# Design review: a nanobody against glycine cleavage system H protein

The target was the bacterial glycine cleavage system H protein.

Target sequence: MKIPADLYYSPSHEWVRVEGDQAWIGISDYAQHELGDIVFVEMPEPDDELEAGGQLGVIESVKAASTIYSPVGGTVVAINEELEDAPQLINEDPYANYIVVVAMNNPGDLDNLLSAAAYEELCQKEQGGE

Starting nanobody, numbered sequentially along the chain: QVQLVESGGGLVQAGGSLRLSCAASGFPVSLRFMAWYRQAPGKQRELVAAINWYGNTEYADFVKGRFTISRGNAKNTVYLQMNSLSVEDTAVYYCATRRNFLSGGEMDYWGQGTQVTVSS

Predicted starting complex, target first:
């Protein structure tokens, strides 16, 4: 289970890499393991407005469809178009294969996210609860 | 280890109000998807309200505007404020959660339920 130390994480298993005022967003290694083989990613469009905690898309695997929540509010400035043809790239390396880039309208949204250490503890509790 | 205990149900006249509480143990409510469901006799259990880790709320179409879901993180408790109750709201109300957001929306843990009875 990889949990890069320099990212922020949500309880719904999205990661955020901050670069200036932009947030690069994807799903964690934990999430892609739990989902299994990913076959489709529904992404927003550039210029769409997202709310923190709101839906940014849907990820579909052979097992289920799961909502992707935006960890931050702001304007979509880019989507990862490679995922349209090759959604399984997320399974291969979820941290190299972002889903969207958001220009944050409120950097304070990051204060609601988990550190890598706190996120690791959350994942361990979810695994141990079975 | 995970336990959900509902309280606050009872008999109330139509037009009245009740506040339901769900005391959670074994996990912090602030990090989970928390929901209220209800089940009337002979009917399937149905979603009433939900709250996510960010505080975003969802309501079933039939209860929006009358009910409010909230949480008290210090008390590790989720609430359902029910106003303008009608006879159709009579049901057992359940608190529920799931282990993570990736389980396809099915709830893994349920409380025992609390009866709400609305008289005309």
């Amino acid at each position: 289970m990889k949990i890069p130390a320099d990212l922020y994480y949500s309880p719904s298993h999205e990661w955020v890499r901050v670069e200036g005022d932009q947030a690069w967003i994807g799903i964690s290694d934990y999430a892609q393991h739990e989902l299994g083989d990913i076959v489709f990613v529904e992404m927003p469009e550039p210029d769409d407005e997202l709310e923190a905690g709101g839906q940014l898309g849907v990820i579909e695997s052979v097992k289920a469809a799961s909502t992707i929540y935006s960890p931050v509010g702001g304007t979509v400035v880019a989507i990862n178009e490679e995922l349209e043809d090759a959604p399984q790239l997320i399974n291969e390396d979820p941290y190299a294969n972002y889903i969207v880039v958001v220009a944050m309208n409120n950097p304070g949204d990051l204060d609601n996210l988990l550190s890598a250490a706190a996120y690791e503890e959350l994942c361990q509790k979810e695994q141990g609860g079975e | 280890q995970v336990q959900l205990v509902e309280s606050g149900g009872g008999l109330v006249q139509a037009g009245g109000s009740l506040r339901l509480s769900c005391a959670a143990s074994g996990f912090p409510v602030s990090l989970r998807f928390m929901a209220w469901y209800r089940q009337a006799p002979g009917k399937q259990r149905e979603l009433v309200a939900a709250i996510n880790w960010y505080g975003n709320t969802e309501y079933a179409d039939f209860v929006k505007g009358r009910f409010t879901i909230s949480r008290g993180n210090a008390k590790n408790t989720v609430y359902l404020q029910m106003n303008s109750l009608s006879v159709e709201d009579t049901a057992v109300y359940y608190c529920a959660t799931r282990r993570n957001f990736l389980s396809g929306g099915e709830m893994d843990y349920w409380g025992q339920g609390t009866q709400v009875t609305v008289s005309s």

All complexes described here were modelled, and the binding outcomes were predicted from them rather than measured.

## 1. N100L

In the binder's CDR3, N100 rested against target E126, and this variant replaced its amide with a hydrophobic leucine. The predicted consequence for complex formation was a large loss.

The variant could not be placed reliably on the target, so its contacts were unknown. Leucine may have been a poor neighbour for a charged carboxylate, or the loop may have needed asparagine to hold its shape. The starting design remained the current lead.

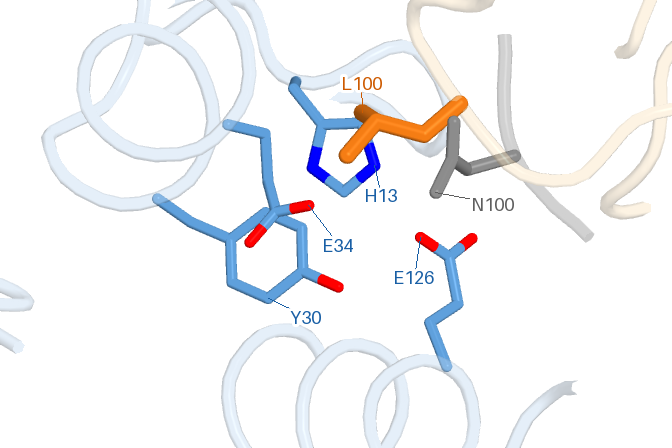
N100L near target H13, Y30, E34 and E126, with the old side chain in gray, the new one in orange and target residues in blue. Only one of the repeated predictions is pictured each time, with dashes for its possible hydrogen bonds; the text counts only contacts that most of the models share.

## 2. R99G

The adjacent CDR3 residue, R99, also lay against target E126, and R99G removed its side chain entirely. In terms of predicted binding, this was a step backward from the current lead.

No dependable binding arrangement emerged, and the mutation was dropped. Glycine both removed a positive charge beside an acidic target residue and allowed the backbone more freedom, and either change could have been responsible.

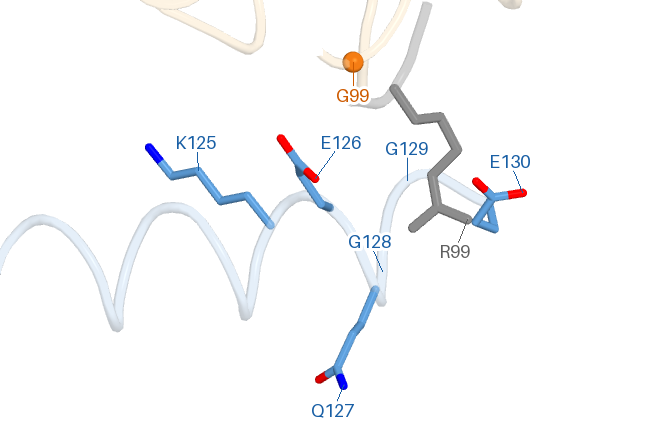
R99G beside the target stretch from K125 to E130.

## 3. N100R

This variant put a long, positively charged arginine in place of binder N100, which contacted target E126. Carrying N100R, the modelled complex appeared far less stable than that of the current lead.

The binder's placement was again uncertain, leaving no evidence of a salt bridge to target E126. Since leucine and arginine both fared badly, the position probably depended on asparagine's small polar group or its backbone preferences. N100 was retained.

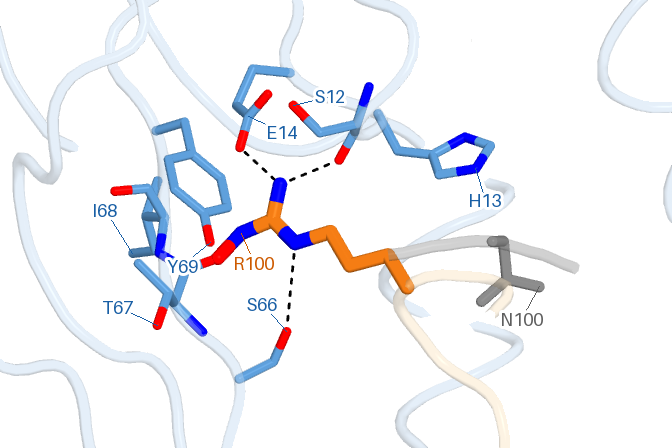
N100R with target S12, H13, E14 and the stretch from S66 to Y69.

## 4. L31H

In the binder's CDR1, L31 only grazed target P11, L114 and L122. L31H exchanged it for a polar ring, and the computed verdict was that binding worsened.

The model gave no trustworthy orientation for this variant. The leucine's target neighbours were all nonpolar, which suggested that histidine suited the patch less well, even though the original contact was light. The lead was unchanged.

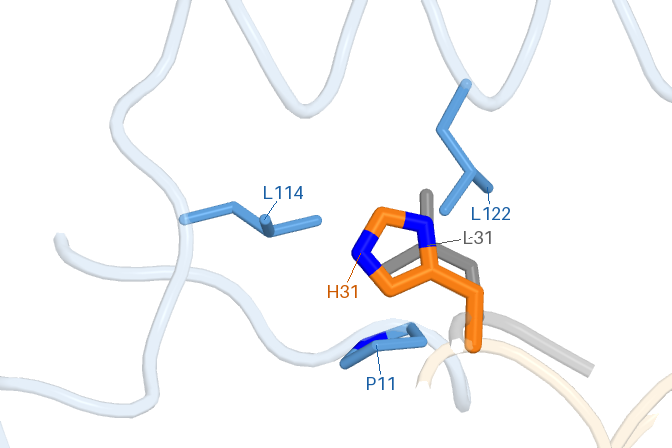
L31H with target P11, L114 and L122.

## 5. L31I

L31I kept the size and hydrophobicity of the same binder residue, at the fringe of target P11, L114 and L122, but moved its branch point closer to the backbone. Predicted binding went down.

I31 settled against target P11, so the contacts alone did not explain the decline. Its branching may have fitted the CDR1 backbone less comfortably, making shape matter along with hydrophobicity. Leucine stayed.

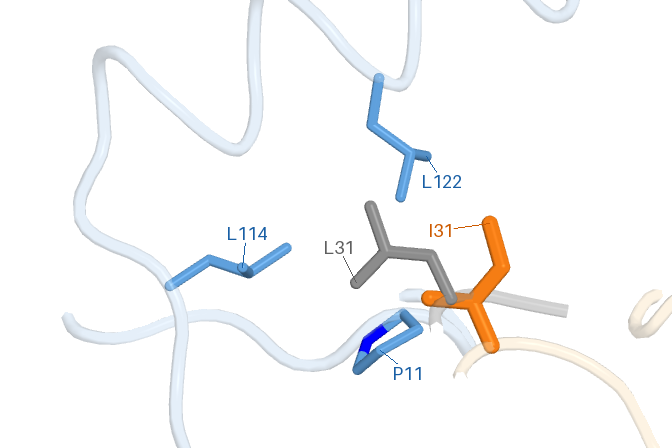
L31I alongside target P11, L114 and L122.

## 6. Y54S

Y54, in the binder's CDR2, lay against target A52, G53 and N112 and hydrogen-bonded to N112 and the backbone of P71. Y54S reduced it to a small hydroxyl side chain. The predicted effect on complex formation was a gain.

S54 gave up the tyrosine's contacts and formed a hydrogen bond to the backbone of target A52. Elsewhere, binder W53 gained contact with target G53, while binder N56 and Y109 formed hydrogen bonds to target E51 and E130, respectively. A smaller residue plausibly let CDR2 sit more snugly against the target's E51–G54 loop, to the benefit of its neighbours. The Y54S variant became the current lead.

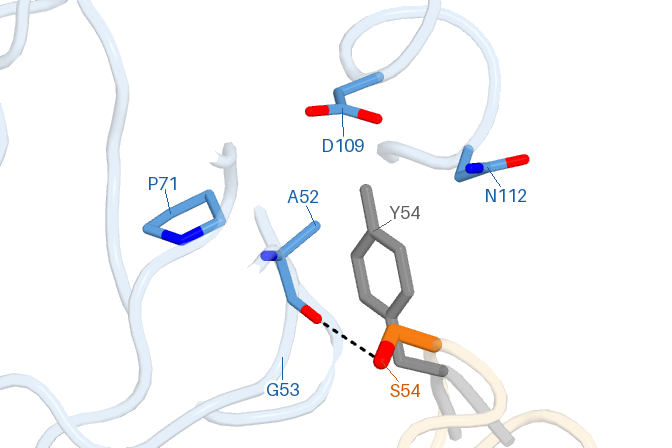
Y54S among target A52, G53, P71, D109 and N112.

## 7. L102I

Binder L102, in CDR3, nestled against target H13 and the helical residues Y30, A31 and E34. L102I substituted its isomer. For predicted binding, this was a large step back from the current lead.

I102 lost those contacts and merely brushed target S66. Binder N100 picked up target P11 and S12, but W53 and N56 parted from target G53, and N56 lost its hydrogen bond to target E51. Branching next to the backbone apparently kept the side chain from reaching the helix, with effects extending into CDR2. The mutation was discarded.

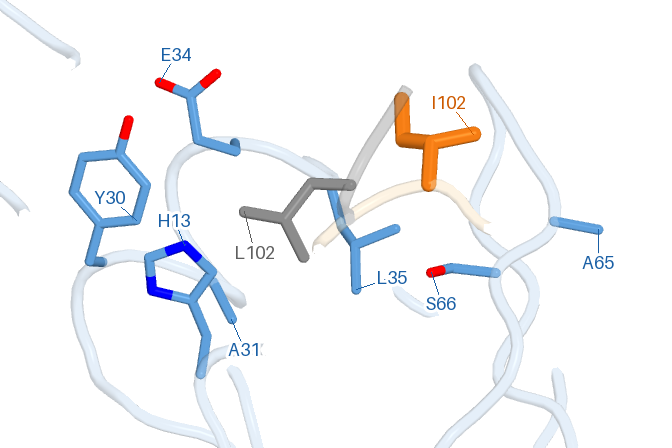
L102I with target H13, Y30, A31, E34 and S66.

## 8. R99Q

In the current lead, binder R99 made only glancing contact with target E126, G129 and E130. R99Q kept a polar side chain but removed the charge. With this mutation, the complex was predicted to be much less stable.

Q99 lay against target E126, but the binder shifted. Its N100 and F101 gained contact with target S12 and H13, respectively, while N52 lost its hydrogen bond to the target G53 backbone and W53 left target G53 and P71. Together with R99G, this suggested that a positive charge near the target's acidic tail helped orient the binder even without close packing. Arginine was kept.

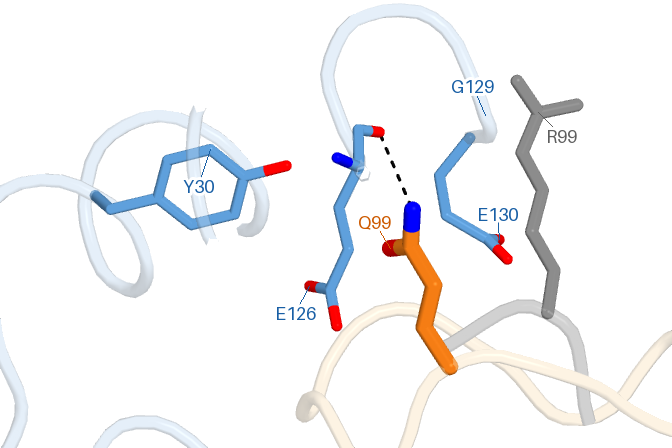
R99Q with target Y30, E126, G129 and E130.

## 9. W53E

Binder W53, in CDR2, spread across target S10, P11, G53, P71 and L113 and hydrogen-bonded to S12. W53E replaced the indole with a carboxylate. The verdict on predicted binding was that it worsened sharply.

No reliable complex was obtained. Glutamate probably could not replace the broad ring surface against the target's prolines and leucine, and burying its charge there would be costly. The lead kept its tryptophan.

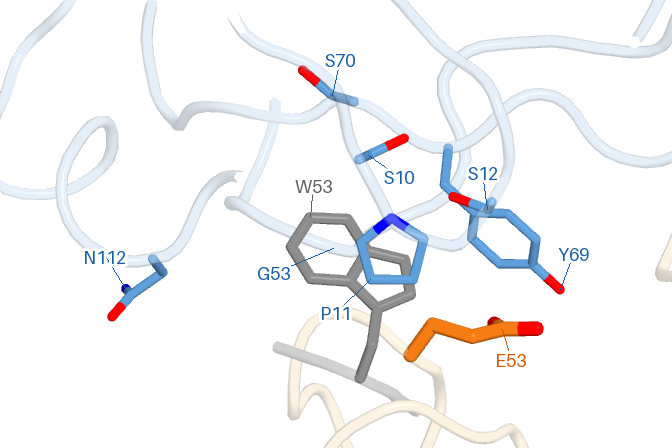
W53E laid onto the earlier design's pose, with target S10, P11, S12, G53 and Y69.

## 10. F101K

F101, in the binder's CDR3, leaned on target P11, S12 and Y69, and F101K traded its aromatic ring for a flexible, charged chain. Computed binding fell steeply.

K101 only skimmed target H13 and S66. Binder R99 gained contact with target E126 and E130, and N100 moved from target E126 to P11, but W53 lost target G53 and L102 lost target Y30. The phenyl ring likely provided a flat, nonpolar partner for proline and tyrosine that also steadied the surrounding loop. F101K was not carried forward.

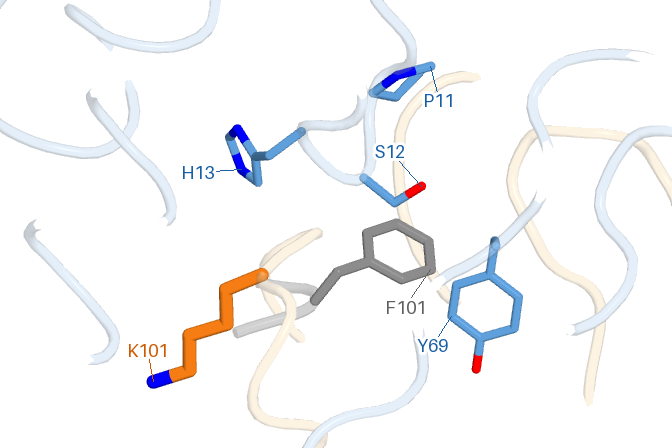
F101K with target P11, S12, H13 and Y69.

## 11. N56L

Binder N56, in CDR2, hydrogen-bonded to target E51 and touched G53. N56L substituted a nonpolar side chain of similar size. The consequence for complex formation was a predicted gain.

L56 rested against target E51, without the former hydrogen bond or G53 contact. An exposed hydrogen bond competes with water and may have been worth little, whereas leucine could have covered the nonpolar stem of the glutamate. The current lead now carried Y54S+N56L.

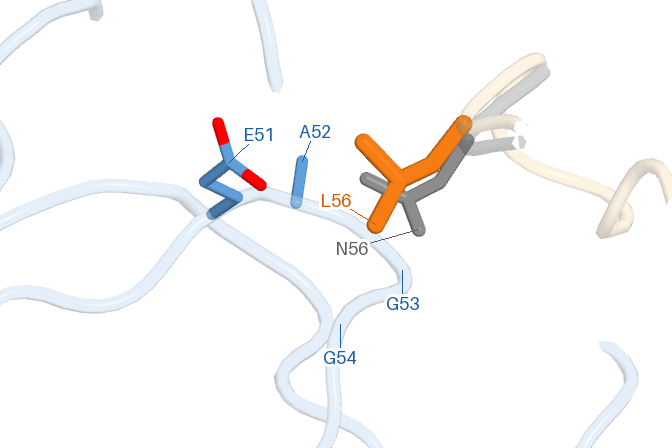
N56L beside target E51, A52, G53 and G54.

## 12. W53F

W53F placed a smaller aromatic ring where binder W53 covered target S10, P11, G53, P71 and L113 and hydrogen-bonded to S12. In terms of expected binding, it fell far behind the current lead.

F53 contacted target S10, P11, S12 and Y69, but no longer reached G53, P71 or L113 and made no hydrogen bond. Binder L56 also came away from target E51. Read with W53E, this implied that the site needed the indole's full span, and perhaps its NH donor. The variant was set aside.

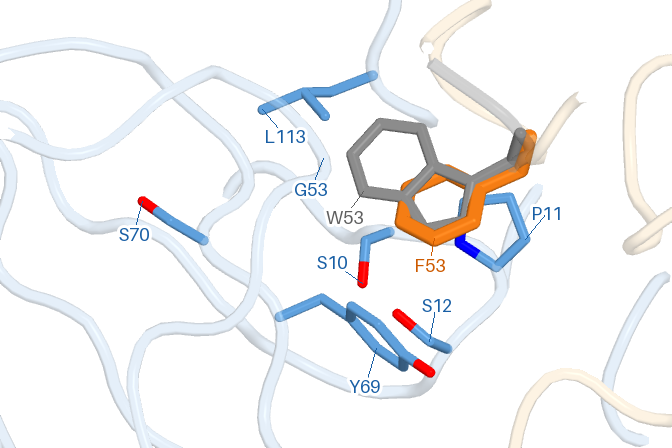
W53F with target S10, P11, S12, G53, Y69 and L113.

## 13. Y109H

Binder Y109, at the end of CDR3, hydrogen-bonded to the target's terminal E130, and Y109H shortened it to histidine. The modelled complex carrying this mutation appeared far less stable than the current lead's.

H109 had no consistent contact with the target, and binder L56 lost target E51. Binder R99 gained a salt bridge to target E126 and L31 reached target L122, but these did not compensate. Histidine was probably too short to replace the tyrosine hydroxyl, although the contacts only partly explained so large a loss. Y109 stayed in the lead.

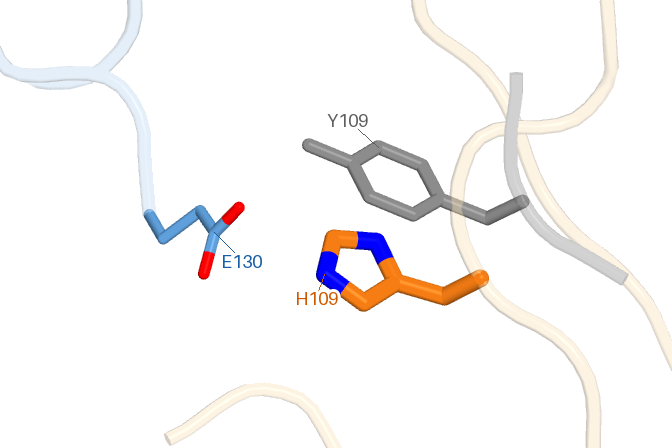
Y109H with target E130.

## 14. L102Y

L102Y introduced a larger, aromatic side chain where binder L102 met target H13, Y30, A31 and E34. The computed verdict was weaker binding.

Y102 kept target H13 and A31, added L35, I59 and S66, and hydrogen-bonded to E14, but lost Y30 and E34. Isoleucine had lost those same helical residues, so leucine's fit against the helix may have mattered more than reaching new partners. The lead was unchanged.

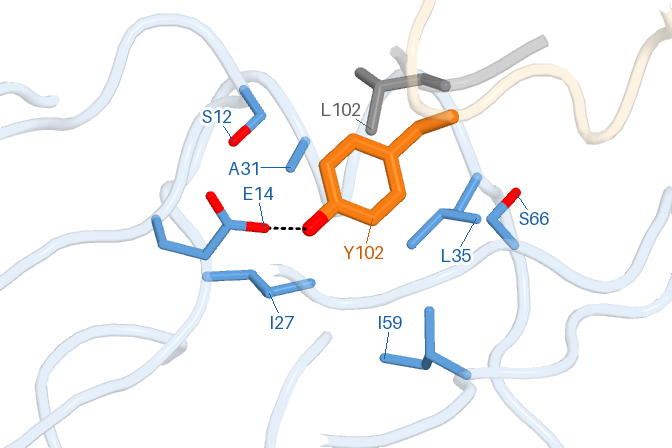
L102Y with target E14, A31, L35, I59 and S66.

## 15. L31D

In the current lead, binder L31 sat against target P11, and L31D replaced it with a short, acidic side chain. Predicted binding dropped a long way.

The variant had no well-defined position on the target and was rejected. A carboxylate was presumably hard to accommodate beside the nonpolar patch around target P11, consistent with the milder loss from histidine.

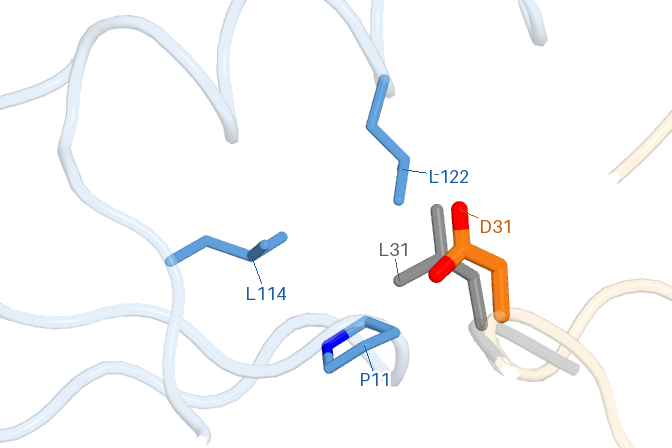
L31D near target P11, L114 and L122.

## The final design and what the target favored

The best design was Y54S+N56L, with a confidently modelled interface and far better predicted binding than the starting nanobody.

Final sequence: QVQLVESGGGLVQAGGSLRLSCAASGFPVSLRFMAWYRQAPGKQRELVAAINWSGLTEYADFVKGRFTISRGNAKNTVYLQMNSLSVEDTAVYYCATRRNFLSGGEMDYWGQGTQVTVSS

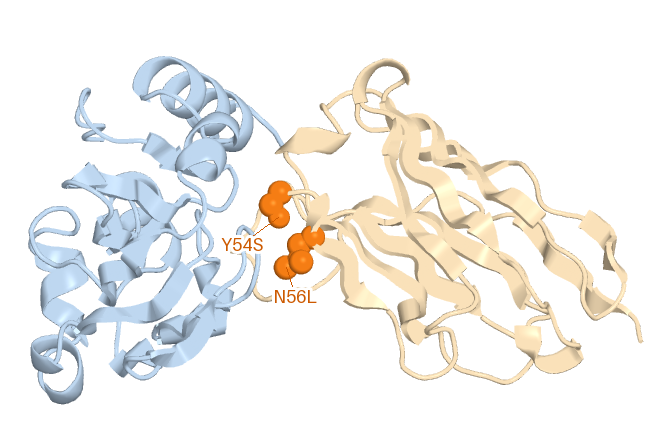
The whole final complex, with the target in pale blue, the binder in pale orange and the Y54S+N56L side chains as orange spheres.

The predictions favored an interface carried by closely fitting hydrophobic binder residues: tryptophan at 53 spanning target P11, P71 and L113, phenylalanine at 101 against target P11 and Y69, leucine at 102 against target H13 and the Y30–E34 helix, and leucine at 31 beside target P11. Along the target's E51–G54 loop, they preferred a small serine at binder position 54 and a leucine at 56. Binder N52 and R98 hydrogen-bonded to the target G53 backbone and Y69, respectively, but neither was varied.

Toward the target's acidic tail, the predictions favored keeping the binder's positive R99, small polar N100 and long, hydrogen-bonding Y109. They argued against introducing charge at binder positions 31, 53, 100 and 101, and against treating similar side chains as interchangeable, since L31I, L102I and W53F all lowered predicted binding. Both gains came from adjusting CDR2 around W53 while leaving the hydrophobic anchors intact.